Scientist: The target is the DUF4274 domain-containing protein from Planctomycetia, with this sequence: MQTPVQKHEWVAQYNWDDGLDPIWPIVDDEETEFATALMIYWRLDGPWFEAGATAEVKRLHDTVSERLTSGFYSSRNLQYHPIEDNQLSKTQVYKLRKSGLPSELVQPRYFDPDQQKQ
The starting binder has this sequence: LEELIRAFATIPYEEFRLAKLALRRLKDAGYGEDPIYQLLARAHKEAKPLRRELRARERARERQ

A model of the two together, with the target as the first chain:
């Protein structure tokens, strides 16, 4: 019954102190927006994911990361911008690009008719 | 330290998340060995289990 916008907003406001159980159905749904899955990835610490996290957190992080890069989430109607949401500095973005992180995880391409003007 | 842990455990989740983002920026800017950074980072990390415990108690109360 949730629309893509409602699902995205729910994840944006999710209190991660409540655990991972409600997140798994979202990650497992191929109709979930790429932007929403990408937000989940970053809320799990994205490229700075620590080895000290529990096995459950690691499994979710690795699952969503693999699906983001393999094309599992094909819907691109919503946008999530990791640089702004995670307040990344220019130095942080530079280091991530040098480390070989796929650009889709930091600066994904979205359809935006207002930005199509050249 | 204990007062700082308690402060991190009681702020809203979004503020707790923004604090982590700020700490990450400080570490990437070269302040990872600064004692103030290390104190804040330790307190933030140690607040996580307390936040989960407090959240679980809150949710149990809401189910009554």
């Amino acid at each position: 019954m949730q629309t893509p916008v409602q699902k995205h907003e729910w994840v944006a406001q999710y209190n991660w102190d409540d655990g991972l159980d409600p997140i798994w159905p979202i990650v497992d749904d191929e109709e979930t927006e790429f932007a929403t899955a990408l937000m989940i990835y970053w809320r799990l610490d994205g490229p700075w994911f620590e080895a000290g996290a529990t096995a459950e957190v690691k499994r979710l992080h690795d699952t969503v990361s693999e699906r983001l890069t393999s094309g599992f989430y094909s819907s691109r109607n919503l946008q999530y911008h990791p640089i702004e949401d995670n307040q990344l500095s220019k130095t942080q973005v530079y280091k991530l690009r040098k480390s070989g992180l796929p650009s889709e995880l930091v600066q994904p391409r979205y359809f935006d008719p207002d930005q199509q003007k050249q | 330290l204990e007062e700082l842990i308690r402060a991190f455990a009681t702020i809203p989740y979004e503020e707790f998340r923004l604090a982590k983002l700020a700490l990450r920026r400080l570490k990437d800017a070269g302040y990872g060995e600064d004692p103030i950074y290390q104190l804040l980072a330790r307190a933030h990390k140690e607040a996580k289990p307390l936040r989960r415990e407090l959240r679980a108690r809150e949710r149990a109360r809401e189910r009554q």
All structures here, and all changes in binding, are computed by a structure prediction model rather than measured.

The template, meaning the best design so far, is the starting binder. Describe the change in predicted affinity resulting from Arg51Tyr. Arg51 sits in the binder's helix 3, where it packs against the target's Asp17 and forms a salt bridge with it.

Colleague: Predicted affinity falls sharply, so the template stays as it is. Tyr51 has no reliably placed contacts in the model. A likely reason is that tyrosine is neutral and cannot replace the salt bridge to the target's Asp17.

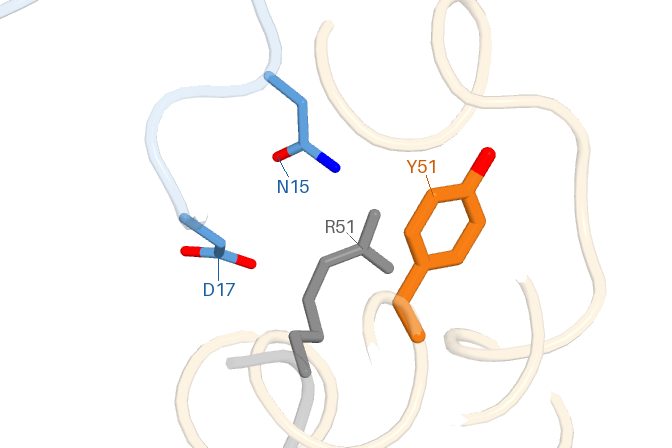
Close-up of Arg51Tyr near the target's Asn15 and Asp17, with the old side chain in gray, the new one in orange and the target's residues in blue. Only one of the repeated predictions is pictured each time, with dashes for its possible hydrogen bonds; the text follows the consensus of the predictions, so the two can differ.

Scientist: Could Tyr13Gln/Leu21Lys/Arg52Lys boost the binder's predicted affinity for the target? In the template, Tyr13 and Leu21 are in helix 2. Tyr13 packs on the target's Asn15 and Trp16, and Leu21 on its Asn86 and Gln87. Arg52, in helix 3, packs on the target's Asp17.

Colleague: No, the triple mutant is predicted to bind less well, and by a wide margin. The template is unchanged. Gln13 and Lys52 make only faint contact with the target. Lys21 hydrogen-bonds to the backbone of the target's Asp85 and still packs on Asn86, but no longer on Gln87. Weaker packing may contribute, though the three mutations can't be separated here.

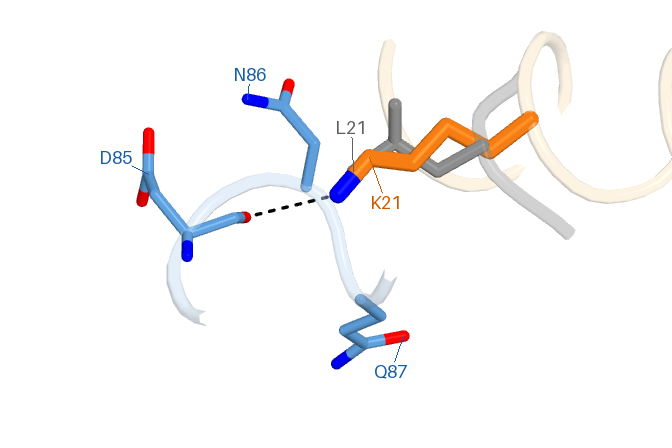
Close-up of Leu21Lys near the target's Asp85, Asn86 and Gln87.

Scientist: Any predicted binding penalty from Tyr13Lys/Arg17Met/Arg24Phe? All three positions are in helix 2. Tyr13 packs on the target's Asn15 and Trp16. Arg17 has a salt bridge to the target's Asp85, a hydrogen bond to that residue's backbone, and packing on Arg43 despite the like charge. Arg24 pairs with the target's Asp45 and packs on its Trp48.

Colleague: Yes, a large penalty is predicted, and the template stays. The model gives no trustworthy contacts for any of the new side chains. Methionine and phenylalanine carry no charge, so losing two salt bridges is a plausible cause, but the combination doesn't show which mutation matters most.

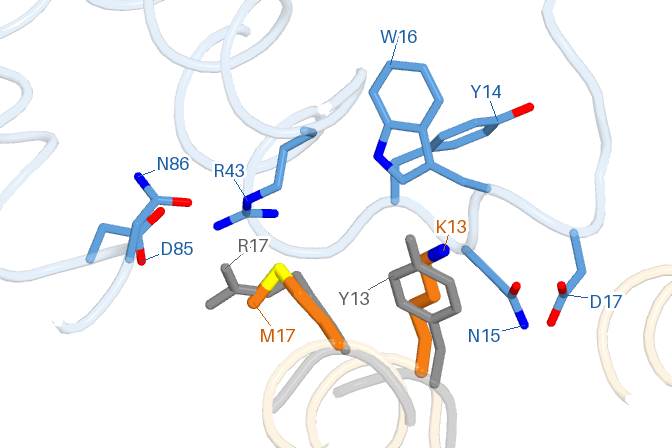
Close-up of Tyr13Lys and Arg17Met, laid onto the earlier design's pose, near the target's Tyr14, Asn15, Trp16, Asp17, Arg43, Asp85 and Asn86.

Scientist: Describe the change in predicted affinity resulting from Asp28Ser. Asp28, in helix 2, hydrogen-bonds to the target's Gln92 and packs on it, while its backbone hydrogen-bonds to the target's Lys95.

Colleague: Predicted affinity rises, and Ser28 is carried into the template. Ser28 keeps all of those contacts, and the binder's Arg25 gains a hydrogen bond to the target's Gln87. Serine is small and polar, which suits the contact with Gln92, but aspartate is polar too, so the contacts only partly explain the gain.

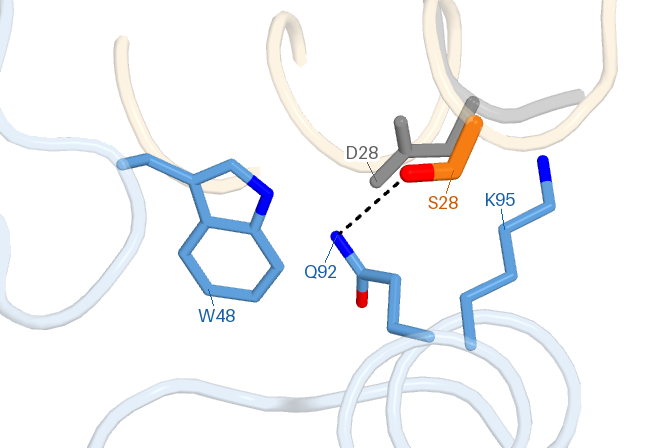
Close-up of Asp28Ser near the target's Trp48, Gln92 and Lys95.

Scientist: Could Ser28Ala/Arg51Glu/Arg55Glu strengthen predicted binding? Ser28 makes the Gln92 and Lys95 contacts just described. In helix 3, Arg51 pairs with the target's Asp17, while Arg55 pairs with Asp18 and packs on both aspartates.

Colleague: No, predicted binding drops, again by a lot, and the template keeps Ser28 and both arginines. None of the three new side chains is placed with confidence. The two glutamates would put negative charge beside the target's aspartates, which probably repels. Alanine also can't hydrogen-bond through its side chain, and this mutant doesn't divide the blame.

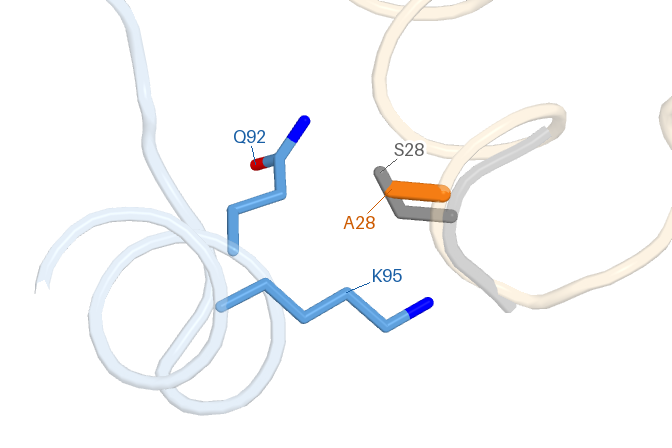
Close-up of Ser28Ala, laid onto the earlier design's pose, near the target's Gln92 and Lys95.

Scientist: Any predicted penalty from Arg51Asp alone? The old residue is the same Arg51, packed against the target's Asp17 and paired with it.

Colleague: Yes, a large one is predicted, so Arg51 remains in the template. The model can't settle on contacts for Asp51. With only this residue changed, the likely explanation is simple: an aspartate facing the target's Asp17 swaps attraction for repulsion.

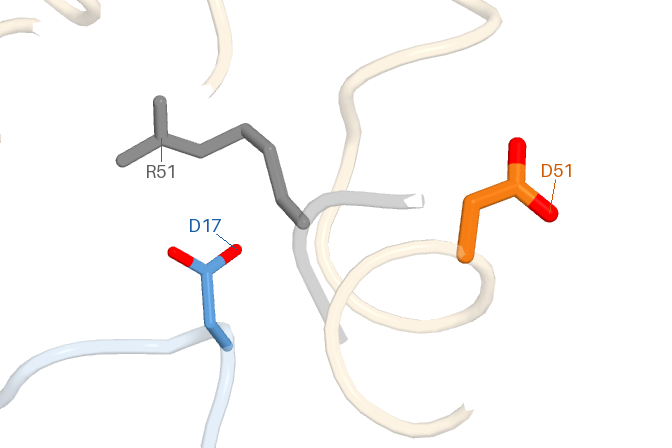
Close-up of Arg51Asp, laid onto the earlier design's pose, near the target's Asp17.

Scientist: Describe the change in predicted affinity resulting from Arg24Trp. Arg24, in helix 2, has a salt bridge to the target's Asp45 and packs on Trp48.

Colleague: Predicted affinity rises, and Trp24 joins the template. Trp24 packs on the target's Trp42, Asp45, Trp48 and Asn86, and its backbone hydrogen-bonds to Gln92. Nearby, the binder's Arg17 gains a hydrogen bond to the target's Asn86, while Arg25 loses one to Gln87. The large aromatic side chain probably gains more against the two tryptophans than the lost salt bridge costs.

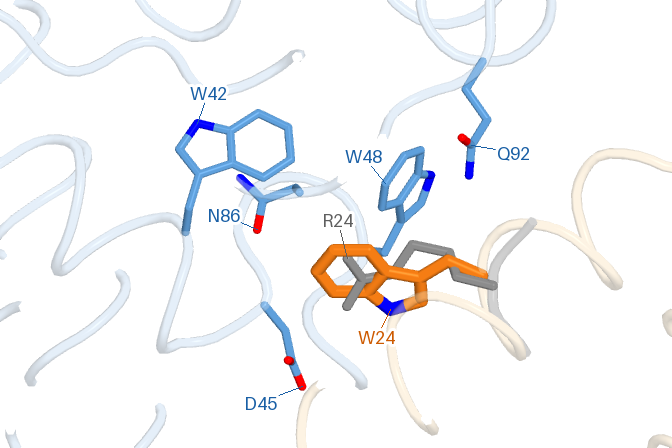
Close-up of Arg24Trp near the target's Trp42, Asp45, Trp48, Asn86 and Gln92.

Scientist: Could Tyr13Phe/Arg25Leu/Arg51Met boost predicted affinity? Tyr13 packs on the target's Asn15 and Trp16. Arg25, in helix 2, hydrogen-bonds to the backbone of the target's Gln87 and packs on Ser89. Arg51 pairs with Asp17.

Colleague: No, the triple mutant is expected to bind much more weakly. The template doesn't change. No new contact can be read with confidence. Uncharged methionine can't pair with the target's Asp17, which fits the other results at position 51, but the share of each mutation remains open.

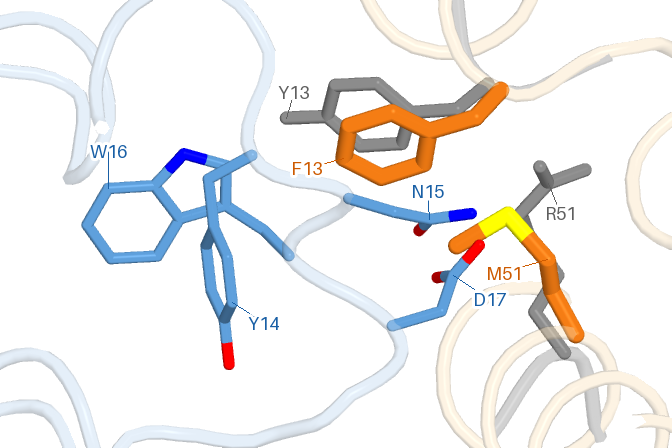
Close-up of Tyr13Phe and Arg51Met, laid onto the earlier design's pose, near the target's Tyr14, Asn15, Trp16 and Asp17.

Scientist: Any predicted binding penalty from Leu18Asn? Leu18 is in helix 2 and only grazes the target's Gln87.

Colleague: None is predicted, and no bonus either, so the template keeps Leu18. Asn18 grazes Gln87 just as lightly. A residue with so little contact probably has little influence, whether greasy or polar.

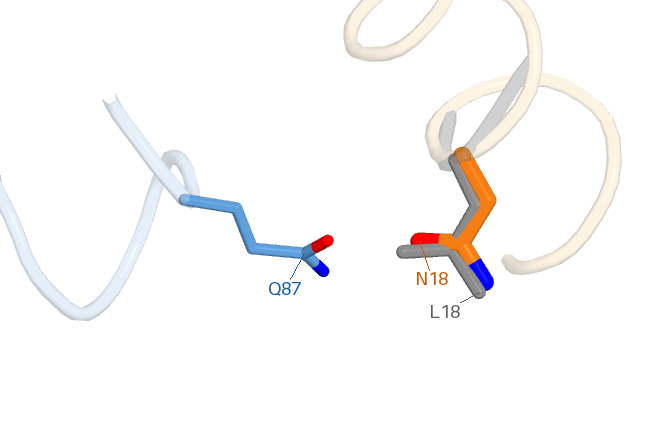
Close-up of Leu18Asn near the target's Gln87.

Scientist: Describe the change in predicted affinity resulting from Leu18Thr/Lys20Asn/Arg59Gln. Leu18 has that slight contact with Gln87. Lys20, in helix 2, has a salt bridge to the target's Glu50. Arg59, in helix 3, pairs with the target's Asp18 and packs on it.

Colleague: Predicted affinity holds steady, and the template stays. Thr18 has no lasting contact with the target. Asn20 hydrogen-bonds to the target's Asp45, and Gln59 to its Asp18. Those polar contacts may make up for the lost salt bridges, though offsetting effects among the three can't be excluded.

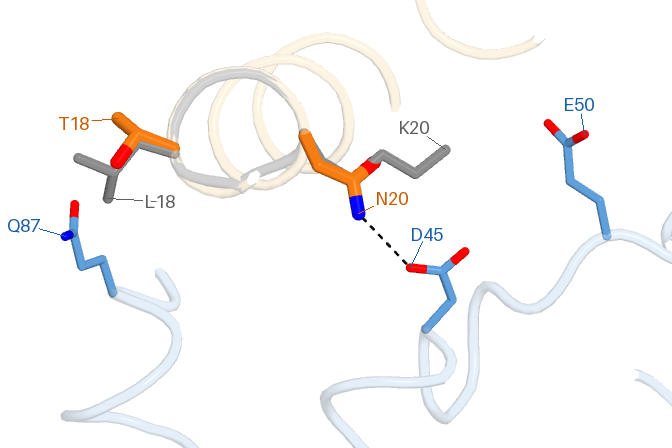
Close-up of Lys20Asn and Leu18Thr near the target's Asp45, Glu50 and Gln87.

Scientist: Could Tyr13Met, on its own, strengthen predicted binding? Tyr13 still packs on the target's Asn15 and Trp16.

Colleague: No, predicted binding weakens, a clear drop though not among the largest. Tyr13 stays in the template. Met13 packs on the same two residues and on the target's Asp17 as well, so the contacts don't explain the loss.

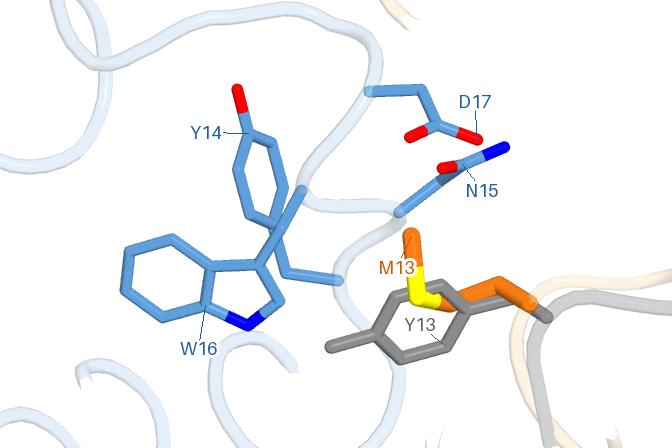
Close-up of Tyr13Met near the target's Tyr14, Asn15, Trp16 and Asp17.

Scientist: Any predicted penalty from Leu21His? Leu21 packs on the target's Asn86 and Gln87.

Colleague: Yes, a large penalty is predicted, and Leu21 stays in the template. His21 packs on Asn86 and hydrogen-bonds to it, but its contact with Gln87 is gone. The binder's Arg17 also loses its hydrogen bonds to Asn86 and to the backbone of Asp85. The polar ring seems to be a poor substitute for a greasy side chain here, and it may disturb Arg17.

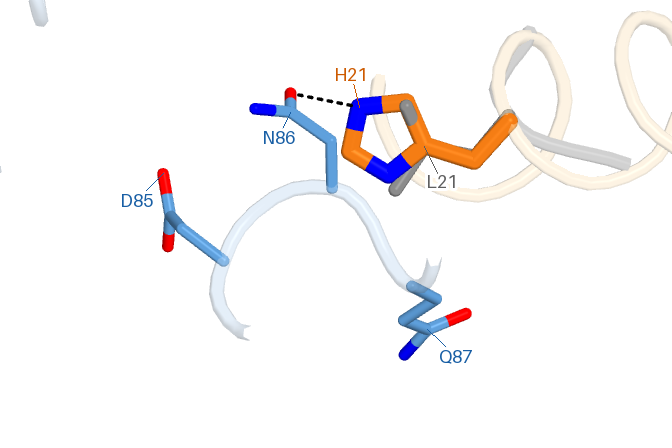
Close-up of Leu21His near the target's Asp85, Asn86 and Gln87.

Scientist: Describe the change in predicted affinity resulting from Leu21Met/Lys45Asn/Arg55Leu. Leu21 packs on the target's Asn86 and Gln87. Lys45, in helix 3, lies at the fringe of Glu50 and Gly52. Arg55 pairs with Asp18 and packs on Asp17 and Asp18.

Colleague: Predicted affinity falls sharply, leaving the template as it was. Met21 keeps Asn86 but not Gln87, and Asn45 hydrogen-bonds to the target's Glu50. Leu55 still packs on both aspartates, but without a charge to pair with them, and the binder's Arg59 stops packing on Asp18. The missing charge at 55 is a reasonable suspect, not an isolated cause.

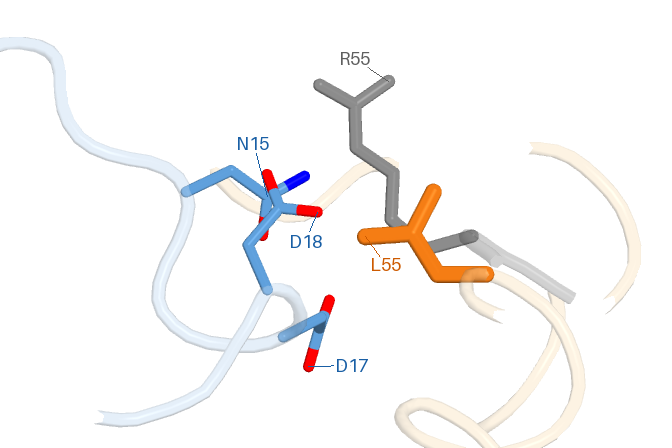
Close-up of Arg55Leu near the target's Asn15, Asp17 and Asp18.

Scientist: Could Leu21Arg boost predicted affinity? The old contacts are again the target's Asn86 and Gln87.

Colleague: No, a plain loss of binding is predicted, though a smaller one than histidine brings. The template keeps Leu21. Arg21 packs on Asn86 and hydrogen-bonds to the backbone of the target's Asp85, while the binder's Arg17 loses both its salt bridge and its hydrogen bond to Asp85. The new arginine probably competes with Arg17 for the same spot.

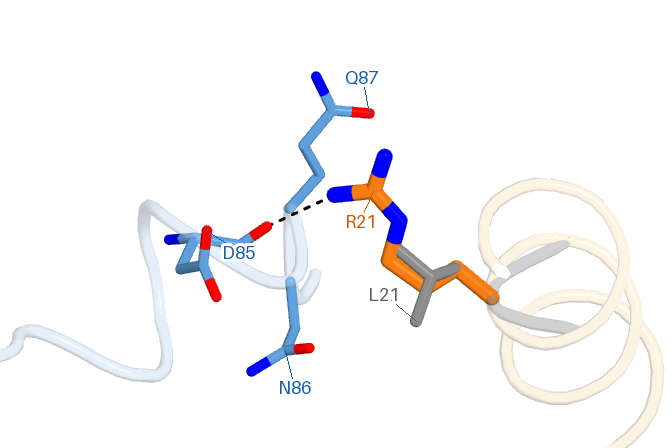
Close-up of Leu21Arg near the target's Asp85, Asn86 and Gln87.

Scientist: Any predicted binding penalty from Trp24Asp? Trp24 packs on the target's Trp42, Asp45, Trp48 and Asn86, with its backbone hydrogen-bonded to Gln92.

Colleague: Yes, a large penalty is predicted, so Trp24 stays in the template. Asp24 has no dependable contacts in the model. Aspartate gives up the aromatic surface and brings negative charge towards the target's Asp45, and either could account for the fall.

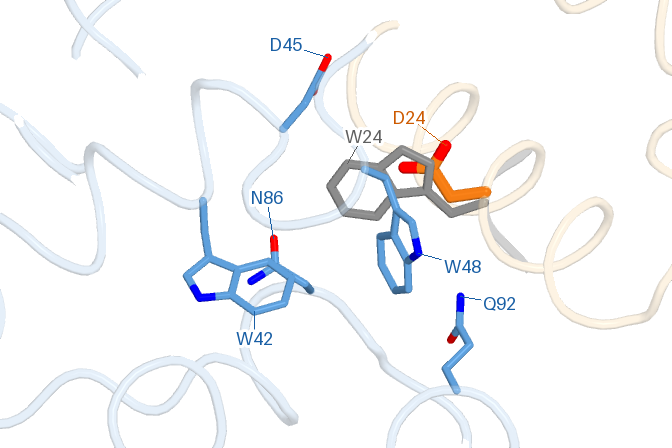
Close-up of Trp24Asp, laid onto the earlier design's pose, near the target's Trp42, Asp45, Trp48, Asn86 and Gln92.

Scientist: Describe the change in predicted affinity resulting from Arg25Leu alone. Arg25 hydrogen-bonds to the backbone of the target's Gln87 and packs on Ser89.

Colleague: Predicted affinity holds steady, and the template retains Arg25. Leu25 touches the target's Gln87, Ser89 and Gln92 only lightly. The arginine's hydrogen bond therefore seems to add little overall.

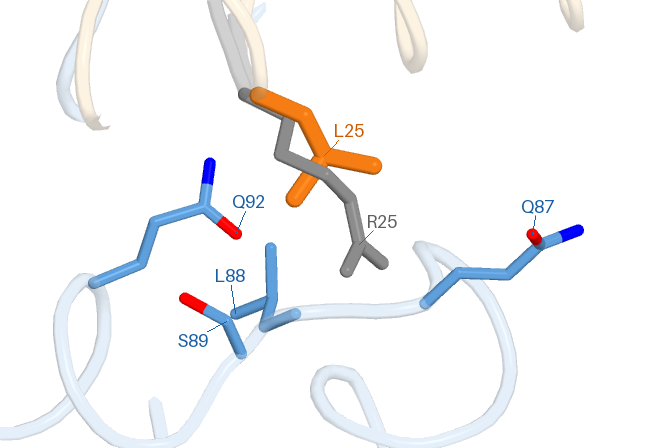
Close-up of Arg25Leu near the target's Gln87, Leu88, Ser89 and Gln92.

Scientist: Could Tyr13Lys/Leu21Ile/Lys45Arg strengthen predicted binding? Tyr13 packs on the target's Asn15 and Trp16, Leu21 on Asn86 and Gln87, and Lys45 has its marginal contact with Glu50 and Gly52.

Colleague: Yes, predicted binding improves, and all three mutations enter the template. Lys13 hydrogen-bonds to the backbone of the target's Gln13 and packs on Asn15. Ile21 keeps both of leucine's contacts, and Arg45 forms a salt bridge with the target's Glu50. That added charge pairing may help, but the gain belongs to the trio, not to any one member.

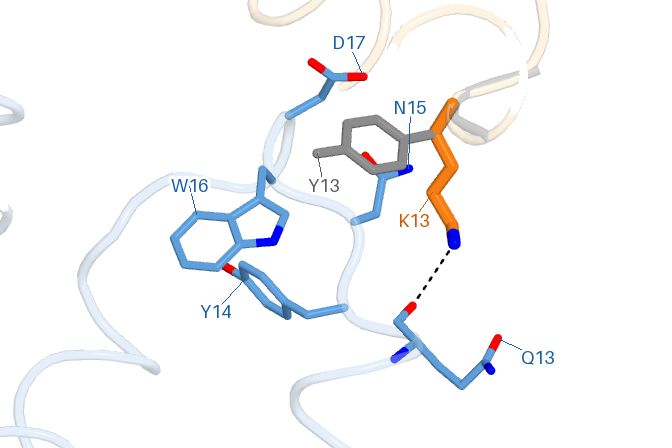
Close-up of Tyr13Lys near the target's Gln13, Tyr14, Asn15, Trp16 and Asp17.

Scientist: Any predicted penalty from Arg52His? In the current template Arg52, in helix 3, has a salt bridge to the target's Glu56.

Colleague: None is predicted, and no bonus either, so the template keeps Arg52. His52 hydrogen-bonds to the backbone of the target's Asp17 instead. That new contact may offset the lost salt bridge.

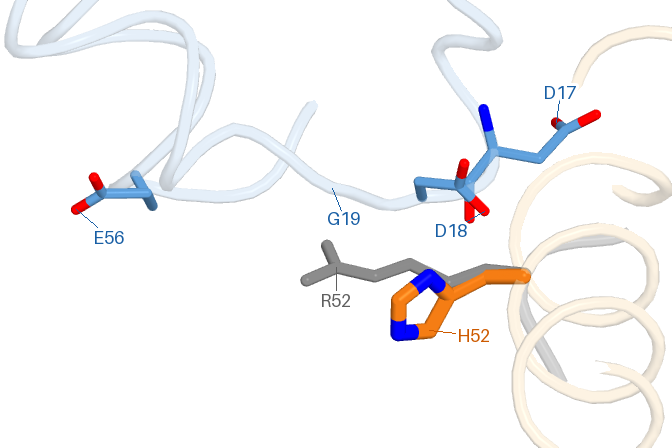
Close-up of Arg52His near the target's Asp17, Asp18, Gly19 and Glu56.

Scientist: Which design is the overall best, then?

Colleague: The template that came out of Tyr13Lys/Leu21Ile/Lys45Arg, which also carries Asp28Ser and Arg24Trp. Its predicted binding is far better than the starting binder's, and the model is confident of its interface. Its sequence is: LEELIRAFATIPKEEFRLAKIALWRLKSAGYGEDPIYQLLARAHREAKPLRRELRARERARERQ

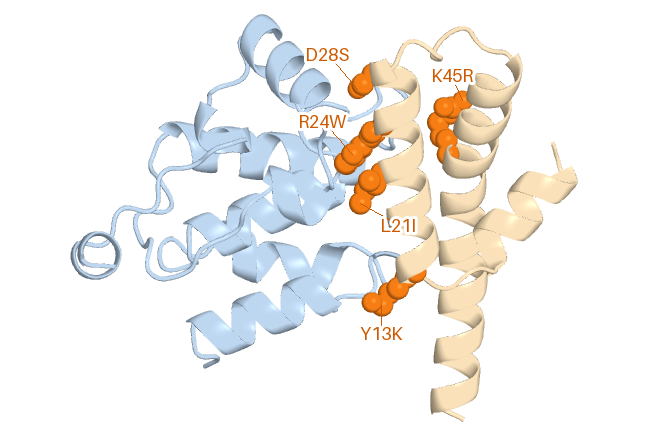
The whole final complex, with the target in pale blue, the binder in pale orange and the side chains that differ from the start as orange spheres.

Scientist: What does this target want from a binder?

Colleague: The predictions favor positive charge on helix 3, facing the target's Asp17 and Asp18. Arg51 is the clearest case: tyrosine or aspartate alone carries a large predicted cost. Arg55 probably plays a similar role, though its replacements were only tested in combinations. The predictions favor avoiding acidic residues at both positions.

On helix 2, position 24 favors tryptophan, which packs on the target's Trp42 and Trp48; aspartate there is predicted to be costly. Position 21 favors leucine or isoleucine, which reach both Asn86 and Gln87. Histidine and arginine each lower predicted affinity on their own, and both disturb Arg17, whose pairing with the target's Asp85 looks worth protecting. At position 28, serine is predicted to beat aspartate; alanine was tested only alongside other changes.

Some positions are forgiving. Leu18Asn, Arg25Leu and Arg52His each leave predicted binding about level, so these are places to adjust other properties. Position 13 is unsettled: methionine alone is predicted to be worse than tyrosine, while lysine appears in one losing trio and one winning one. Arginine at 45, paired with the target's Glu50, is promising in the model but untested by itself.